User: A helical lysine on my target, a YCII-related domain-containing protein from Phycisphaerae, sits among aromatic and acidic side chains of an antibody Fv.

Target: MPQFICFLEPSRPDLPENPSASETSAIDAHFAYYQKLLDKGSLHLAGRTHEPPYVGIMIYEAPTKEDAISIAAQDPAITKGVLKARVQVFQTALKQGD

Starting Fv: VH: DVQLQESGPSLVKPSQTLSLTCSVTGDSITKGLWSWIRKFPGNRLEYMGYVFSNGSTNYNPSLKSRISITRDTSKNQYYLDLNSVTTEDTATYYCANGFFYYWGQGTLVTVSA VL: DIVLTQSPATLSVTPGNSVSLSCRASQSVGRMLHWYQQKSHESPRLLIKFASERVSGIPSRFSGSGSGTDFTLSINSVETEDFGMYFCQQDVQDPDTFGGGTKLEIK

In silico complex, binder last:
């Protein structure tokens, strides 16, 4: 199945340092959303930087690029405007063995 | 092959707690997503909740004040507790895994005085 | 909650004929729409995932199509073992929800 990378960035520059209560709630829902994808077997890796520039990444499978974009668009952090997403086709070149 | 089997009482009185066990063989419950679903008389299916691989849970908001899903990884079992039942909780209860690829056989639980 | 509306509620068919079952979502679910079959006295069985991906072991006479809000399960040349209930299910937005079902019965 094809792989994709989603790049996530905060909609507001200081969000990771000073989130509002509503932004925190959206980020909690966002984490739960990707936990579900991980447990269903479509998410391979998710992570983020801990210093500026703040960026999150997810590497996941979907049948098509259109499906991959739809998966990102359904993320609660995206629907609530807390994060912005950009999705690209991805190919793993090297990976540490399990 | 993964197999799931529900067990527990078939009759529960109103206001009591409904407690069910799902016994899993063929895979570890520490992998993937493990669910409880019920089917009401009249064929309506309702998702109740699930436990994630990391042990956290997600519940249907309609049940969140009454439901608890727990697990015992050493026994490869996970559990449903539904508090304060009424006759409207009468249903066939299923445990299920993944995209619901594997379902238990289901167990009918009747709530009546 | 995302409501899934299945139609028709009952579909009578002579074995050998083809049928289509409809599922409509109250809001877009992308392709996160899955189809189950449940025969009398059995547990549900997953037939199609992600709108169109047939699960391993499911006969090729079953196919799915659609995206967004309108989905179809097609059964070409219905066989006697195909009679029973069919449910659609979405898992894009919590809580997961199921359609009300379509009963496929012999004409």
């Amino acid at each position: 199945m094809p792989q994709f990378i989603c790049f996530l960035e905060p909609s507001r520059p200081d969000l990771p340092e000073n989130p509002s209560a509503s932004e925190t709630s959206a980020i909690d829902a966002h984490f739960a959303y990707y936990q579900k994808l991980l447990d269903k077997g479509s998410l391979h890796l998710a992570g983020r930087t801990h210093e500026p520039p703040y960026v999150g990444i997810m590497i996941y499978e979907a049948p098509t690029k259109e499906d991959a974009i739809s998966i990102a668009a359904q993320d609660p952090a995206i629907t609530k405007g807390v994060l912005k997403a950009r999705v690209q086709v991805f190919q793993t070149a090297l990976k540490q063995g399990d | 092959d993964v197999q799931l089997q529900e067990s527990g009482p078939s009759l529960v009185k109103p206001s009591q707690t409904l407690s069910l066990t799902c016994s899993v063989t063929g895979d570890s419950i520490t992998k993937g997503l493990w669910s409880w679903i019920r089917k009401f008389p009249g064929n309506r299916l309702e998702y109740m909740g699930y436990v994630f691989s990391n042990g956290s849970t997600n519940y249907n908001p309609s049940l969140k004040s009454r439901i608890s899903i727990t697990r015992d990884t050493s026994k490869n079992q996970y559990y449903l507790d539904l508090n304060s039942v009424t006759t409207e909780d009468t249903a066939t209860y299923y445990c299920a895994n993944g995209f619901f690829y594997y379902w238990g056989q289901g167990t009918l639980v009747t709530v009546s005085a | 909650d995302i409501v899934l509306t299945q139609s028709p509620a009952t579909l009578s068919v002579t074995p050998g004929n083809s049928v289509s079952l409809s599922c409509r979502a109250s809001q877009s679910v992308g392709r996160m729409l899955h189809w189950y079959q449940q025969k009398s006295h059995e547990s549900p069985r997953l037939l199609i995932k992600f709108a169109s991906e047939r699960v391993s072991g499911i006969p090729s006479r079953f196919s799915g199509s659609g995206s967004g809000t309108d989905f179809t399960l097609s059964i070409n040349s219905v066989e006697t073992e195909d009679f029973g209930m069919y449910f659609c299910q979405q898992d894009v937005q919590d809580p997961d929800t199921f359609g009300g079902g379509t009963k496929l019965e012999i004409k």

Advisor: That is Lys36, which touches VH Tyr50 and Phe52 and forms salt bridges with VL Asp94 and Asp96. Residues without a VH or VL label are the target's, and numbering is sequential along each chain. All structures here are predicted, and binding changes are computed from them rather than measured.

User: What about VL arginine 31 to serine with methionine 32 to phenylalanine?

Advisor: The arginine pairs with Asp67, and the methionine touches Ile71. Computed binding goes up, making this design the reference. VL Ser31 touches Pro63 and hydrogen-bonds to Asp67, while VL Phe32 covers Asp67 and Ile71, probably a closer fit.

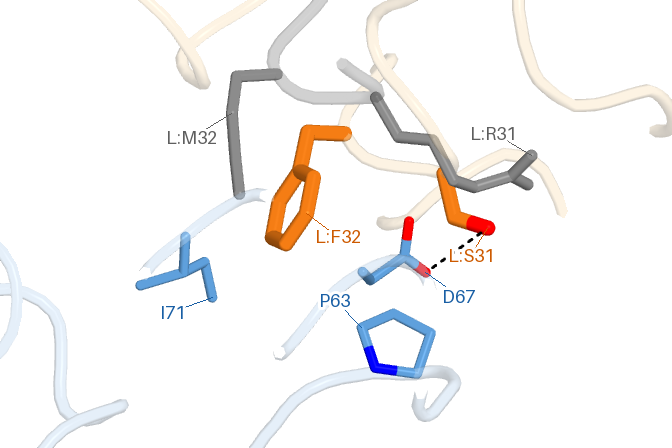
VL arginine 31 to serine and methionine 32 to phenylalanine (old gray, new orange) beside target Pro63, Asp67 and Ile71 (blue). Dashes in these pictures mark polar contacts in a single prediction; some don't hold up in repeat predictions, and the text doesn't count them.

User: VH tyrosine 50 to glutamate and asparagine 54 to valine, with VL serine 31 to glycine?

Advisor: The originals contact Lys36, Gln35, and Pro63 plus Asp67, respectively. The design is predicted to bind far worse. No reliable placement emerges to explain why.

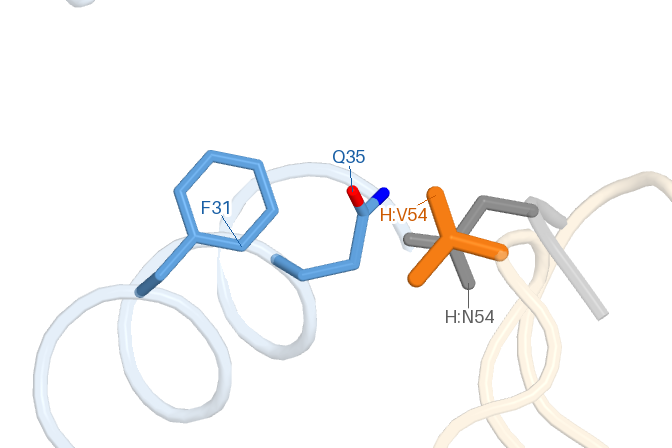
VH asparagine 54 to valine near Phe31 and Gln35.

User: VL glutamate 53 to glutamine and valine 92 to leucine?

Advisor: The glutamate only grazes Met1, and the valine Gln74. These mutations are predicted to strengthen binding greatly, and both join the reference. VL Gln53 stays peripheral, but VL Leu92 rests against Ser70 and Gln74, and VL Gln93 now meets Gln74. Leucine's reach may help, though so might removing the charge.

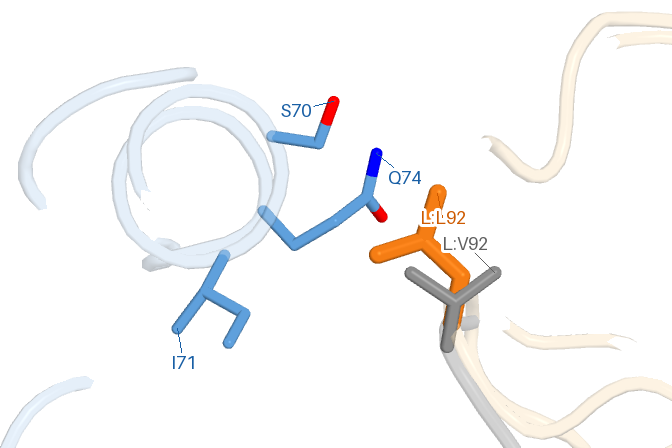
VL valine 92 to leucine beside Ser70, Ile71 and Gln74.

User: VH leucine 33 to phenylalanine with VL leucine 92 to lysine?

Advisor: The first leucine lies against Asp39 and Lys40, the second against Ser70 and Gln74. Computed binding drops sharply. The pose is uncertain; crowding or added positive charge could be responsible.

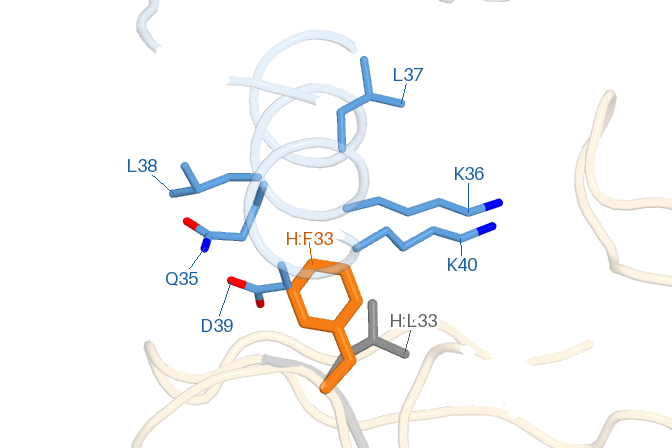
VH leucine 33 to phenylalanine, overlaid on the earlier pose, near Lys36, Asp39 and Lys40.

User: VH phenylalanine 99 to serine with VL serine 31 to glycine?

Advisor: The ring touches Lys40; the serine holds Pro63 and Asp67. This is expected to hurt badly. VH Ser99 makes no lasting contact and VL Gly31 keeps only a backbone bond to Asp67, losses that apparently outweigh a new bridge from VL Asp96 to Lys40.

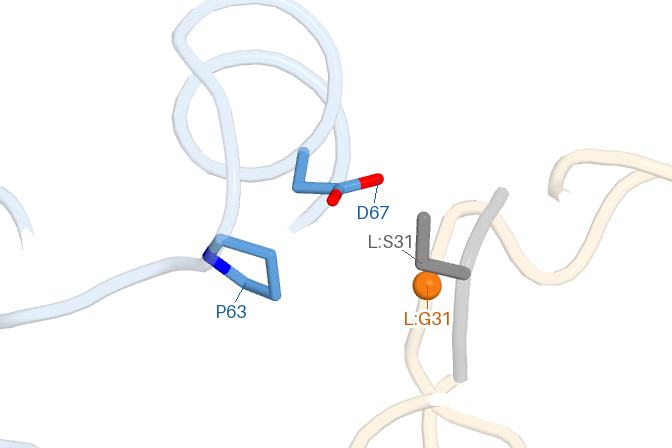
VL serine 31 to glycine beside Pro63 and Asp67.

User: VH leucine 33 to phenylalanine and asparagine 54 to glutamine?

Advisor: The leucine meets Asp39 and Lys40, and the asparagine hydrogen-bonds to Gln35. By the model, binding is much less likely. Both replacements are larger, but without a dependable structure, crowding remains a guess.

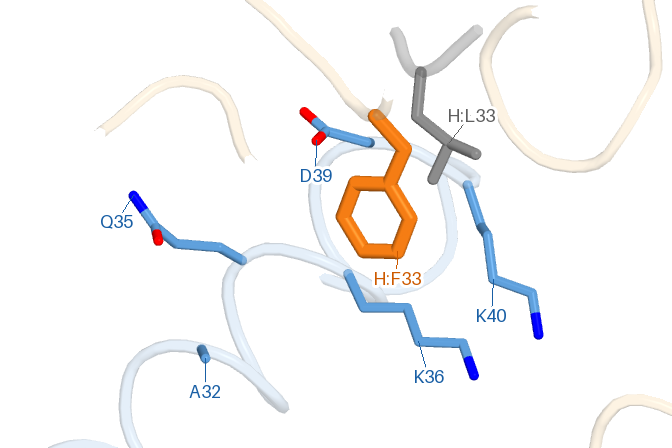
VH leucine 33 to phenylalanine near Lys36, Asp39 and Lys40.

User: VH phenylalanine 99 to glutamate and phenylalanine 100 to leucine, with VL aspartate 96 to glutamate?

Advisor: VH Phe99 touches Lys40, VH Phe100 has no consistent partner, and VL Asp96 pairs with Lys36. The design is predicted to bind better and becomes the reference. VH Glu99 still touches Lys40, VH Leu100 stays unengaged, and VL Glu96 bridges both lysines. The longer acid plausibly offsets VH Asn54 losing Gln35, though no mutation is isolated.

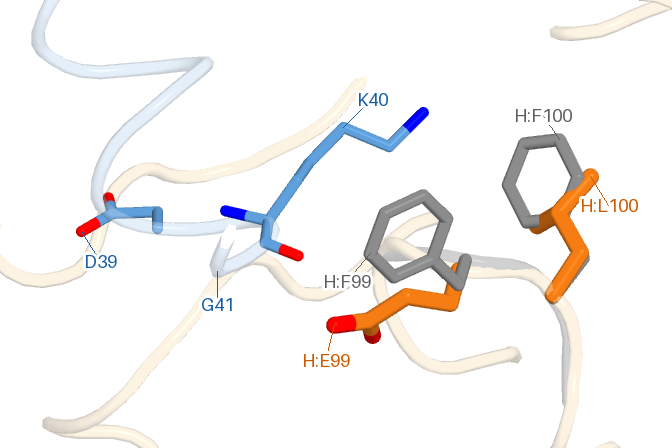
VH phenylalanine 99 to glutamate and phenylalanine 100 to leucine near Asp39, Lys40 and Gly41.

User: VL phenylalanine 50 to glycine and aspartate 94 to glutamate?

Advisor: The ring covers Met1 and Pro63; the aspartate pairs with Lys36. Computed binding falls steeply. VL Glu94 keeps that bridge, but VL Gly50 loses both partners, so missing packing seems the likelier cause.

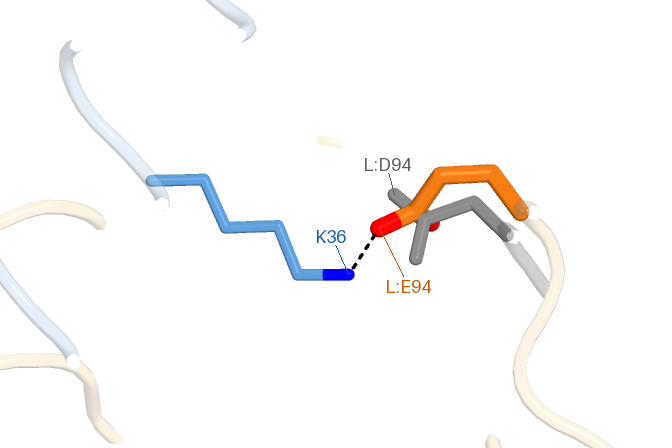
VL aspartate 94 to glutamate beside Lys36.

User: VH serine 53 to lysine with VL phenylalanine 32 to leucine?

Advisor: The serine hydrogen-bonds to Gln35 and Asp39; the ring lies on Asp67 and Ile71. The pair is predicted to weaken binding greatly. VL Leu32 keeps those neighbours, while VH Lys53 leans on Asp39 with only the backbone bond left. The lost side-chain bonds may matter.

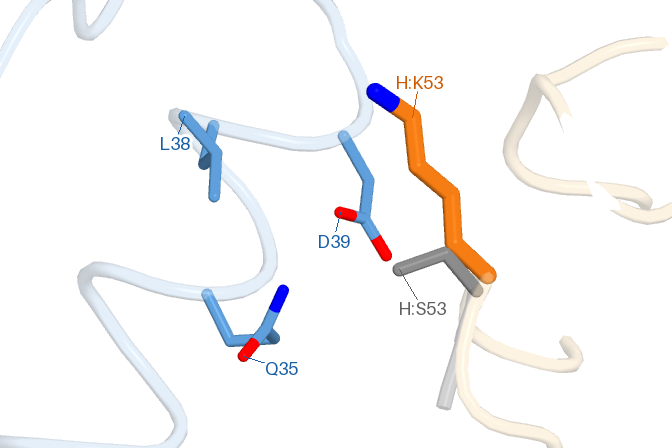
VH serine 53 to lysine near Gln35, Leu38 and Asp39.

User: VH leucine 33 to phenylalanine and glutamate 99 to phenylalanine?

Advisor: The leucine now spans Lys36, Asp39 and Lys40, and the glutamate touches Lys40. Predicted binding is far worse. Both rings preserve those contacts, but VL Glu96 loses its bridge to Lys40, suggesting a disturbed charge network.

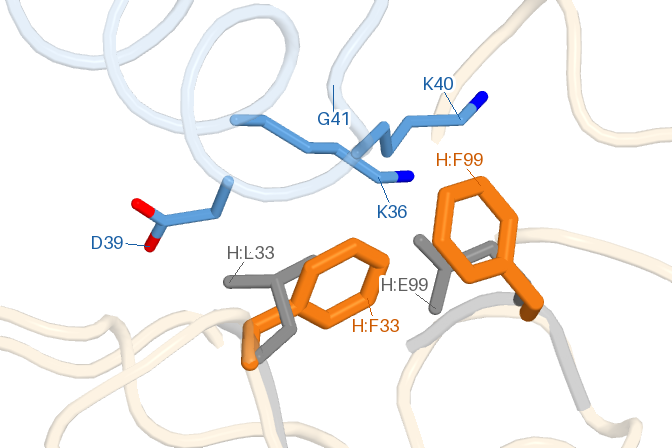
VH leucine 33 and glutamate 99, each to phenylalanine, near Lys36, Asp39 and Lys40.

User: VH phenylalanine 52 to lysine with VL aspartate 91 to alanine?

Advisor: The ring lies along Ala32, Gln35 and Lys36; the aspartate bridges to Lys40. Computed binding goes down. VH Lys52 misses Ala32, VL Ala91 merely brushes Lys40, and VL Glu96 loses its Lys36 bridge. A more positive surface probably suits these lysines poorly.

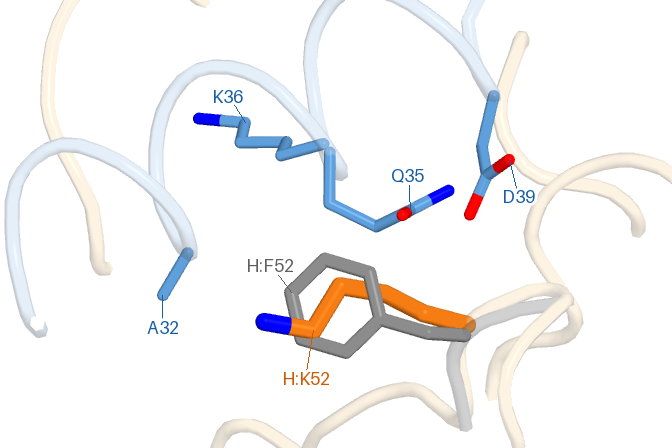
VH phenylalanine 52 to lysine beside Ala32, Gln35 and Lys36.

User: VH leucine 33 to phenylalanine, with VL serine 31 to arginine and leucine 92 to lysine?

Advisor: VH Leu33 meets both lysines and Asp39; the VL pair contacts Pro63, Asp67, Ser70 and Gln74. The model finds this far less likely to bind. It gives no trustworthy pose, so bulk and charge are only suspects.

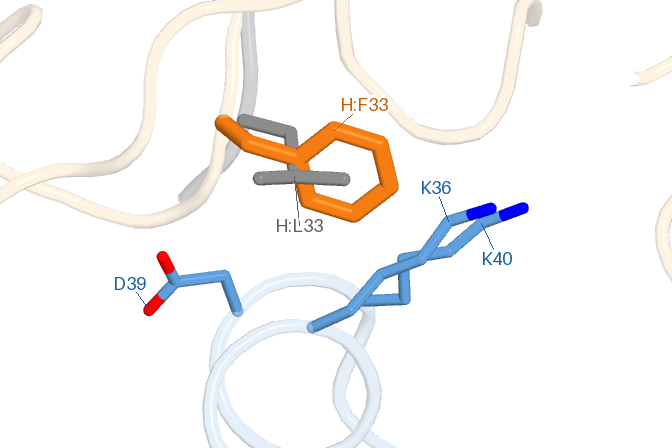
VH leucine 33 to phenylalanine, superimposed on the earlier pose, beside Lys36, Asp39 and Lys40.

User: VH phenylalanine 52 to tryptophan and serine 53 to arginine, with VL leucine 92 to arginine?

Advisor: The VH pair follows the helix from Ala32 to Asp39, and the leucine touches Ser70 and Gln74. These mutations are expected to hurt greatly. The arrangement is unresolved, perhaps because the larger side chains fit poorly.

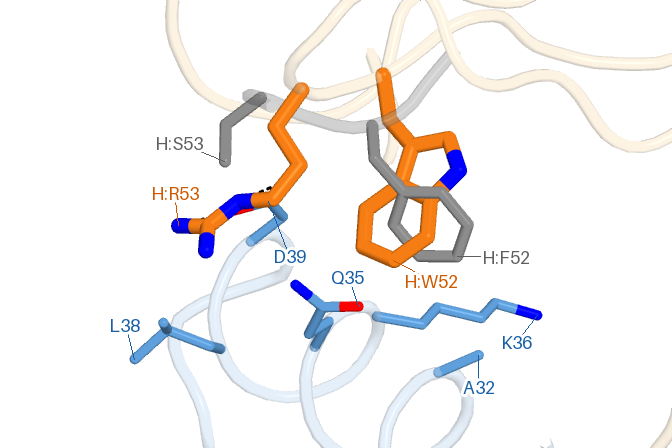
VH phenylalanine 52 to tryptophan and serine 53 to arginine near Gln35, Lys36 and Asp39.

User: VH leucine 33 to isoleucine, with VL serine 31 to tyrosine and phenylalanine 32 to tryptophan?

Advisor: The leucine contacts both lysines and Asp39; the VL pair covers Pro63, Asp67 and Ile71. Computed binding plunges. New contacts cannot be assigned, though adjacent large rings might crowd the interface.

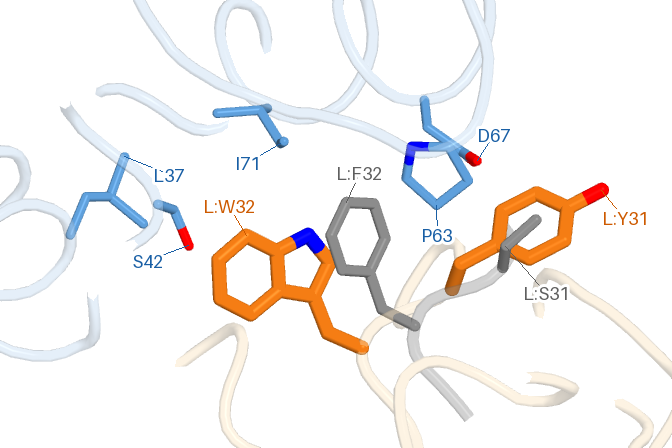
VL serine 31 to tyrosine and phenylalanine 32 to tryptophan near Pro63, Asp67 and Ile71.

User: VH leucine 33 to arginine and serine 53 to asparagine, with VL serine 31 to asparagine?

Advisor: Both VH residues engage Asp39 and its helix, and the VL serine bonds to Asp67. The design is predicted to bind much worse. Its placement is too doubtful to reveal a cause.

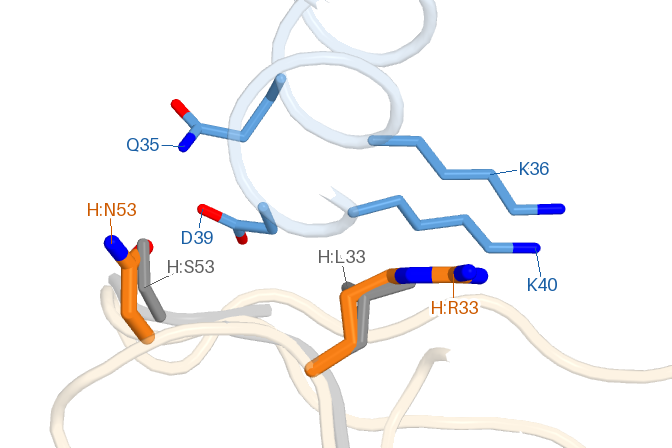
VH leucine 33 to arginine and serine 53 to asparagine, overlaid on the earlier pose, near Gln35, Asp39 and Lys40.

User: VH leucine 33 to phenylalanine and serine 53 to glycine, with VL glutamine 93 to tyrosine?

Advisor: The leucine touches both lysines and Asp39, the serine bonds to Gln35 and Asp39, and the glutamine to Gln74. Binding is predicted to weaken sharply. VH Phe33 keeps its neighbours, VH Gly53 disengages, and VL Tyr93 only rests on Gln74, so lost hydrogen bonds likely contribute.

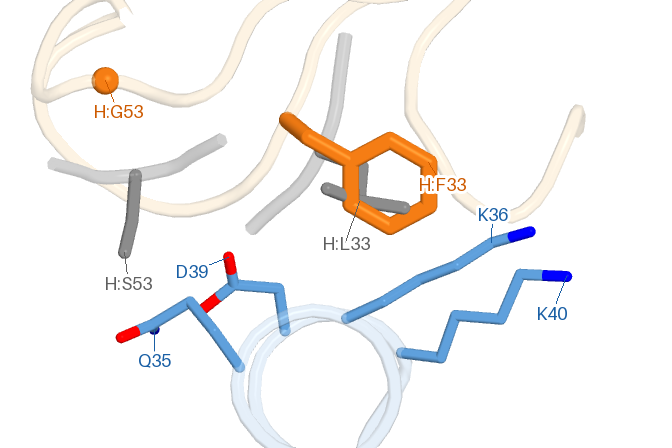
VH leucine 33 to phenylalanine and serine 53 to glycine near Gln35, Asp39 and Lys40.

User: VH serine 53 to glycine with VL phenylalanine 50 to leucine?

Advisor: The serine holds Gln35 and Asp39, the ring Met1 and Pro63. Computed binding goes far down. VL Leu50 retains both partners, but VH Gly53 lets go and VL Gln93 loses its Gln74 bond, again suggesting hydrogen bonds matter.

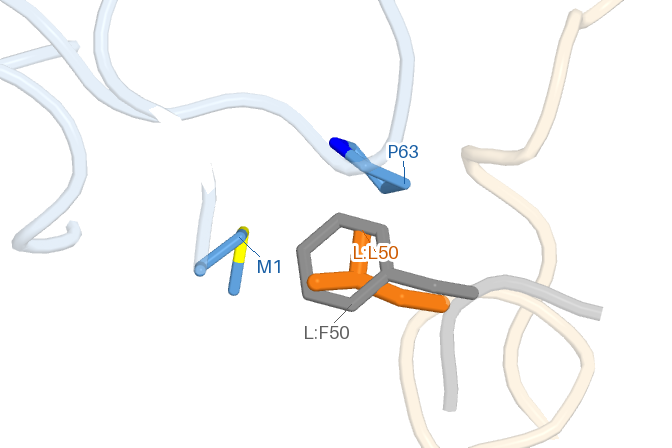
VL phenylalanine 50 to leucine beside Met1 and Pro63.

User: VH phenylalanine 52 to tyrosine and serine 53 to aspartate?

Advisor: Together the originals contact Ala32, Gln35, Lys36 and Asp39. The change is expected to hurt severely. VH Tyr52 meets only Gln35 and Asp39, and VH Asp53, though keeping the backbone bond, sits close to Asp39 and probably repels it.

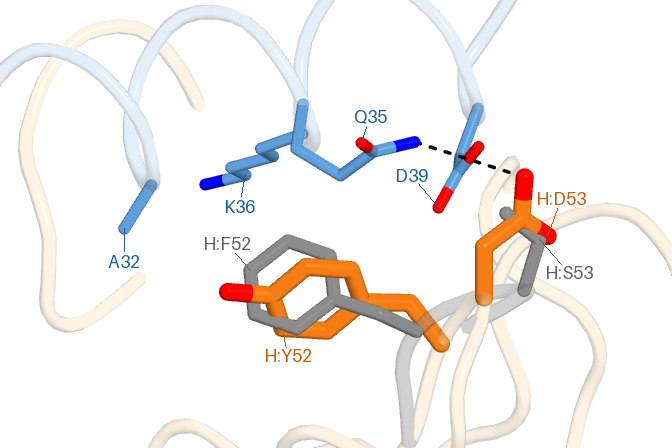
VH phenylalanine 52 to tyrosine and serine 53 to aspartate near Gln35, Lys36 and Asp39.

User: Which design comes out best?

Advisor: The current reference, which is predicted to bind far better than the start. It carries VH Glu99 and Leu100, plus VL Ser31, Phe32, Gln53, Leu92 and Glu96.

Its sequence: VH: DVQLQESGPSLVKPSQTLSLTCSVTGDSITKGLWSWIRKFPGNRLEYMGYVFSNGSTNYNPSLKSRISITRDTSKNQYYLDLNSVTTEDTATYYCANGELYYWGQGTLVTVSA VL: DIVLTQSPATLSVTPGNSVSLSCRASQSVGSFLHWYQQKSHESPRLLIKFASQRVSGIPSRFSGSGSGTDFTLSINSVETEDFGMYFCQQDLQDPETFGGGTKLEIK

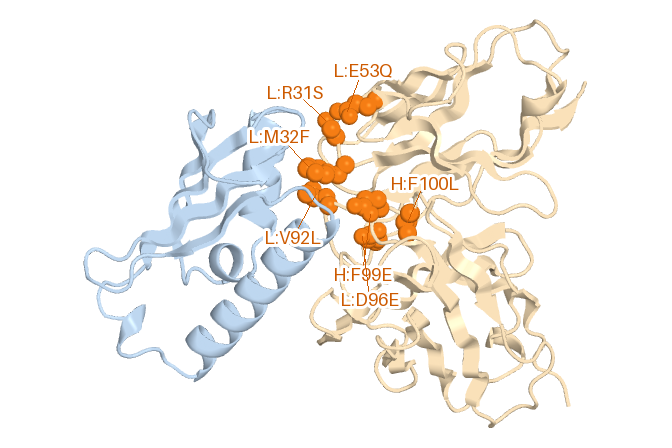
The final complex, target pale blue and binder pale orange, with mutated side chains as orange spheres.

User: What does this target want from a binder?

Advisor: The predictions favor acids at VL 91, 94 and 96 around Lys36 and Lys40, with VH Glu99 alongside. On that helix they favor leucine at VH 33, rings at VH 50 and 52, and serine at VH 53 bonding to Gln35 and Asp39. Elsewhere they favor VL Ser31 at Asp67, VL Gln93 at Gln74, and hydrophobic packing from VL Phe32, Phe50 and Leu92.

Because the mutations come in groups, individual preferences are inferences. The predictions argue against enlarging VH Leu33, replacing either serine, trimming contact residues to glycine, and adding positive charge at the interface.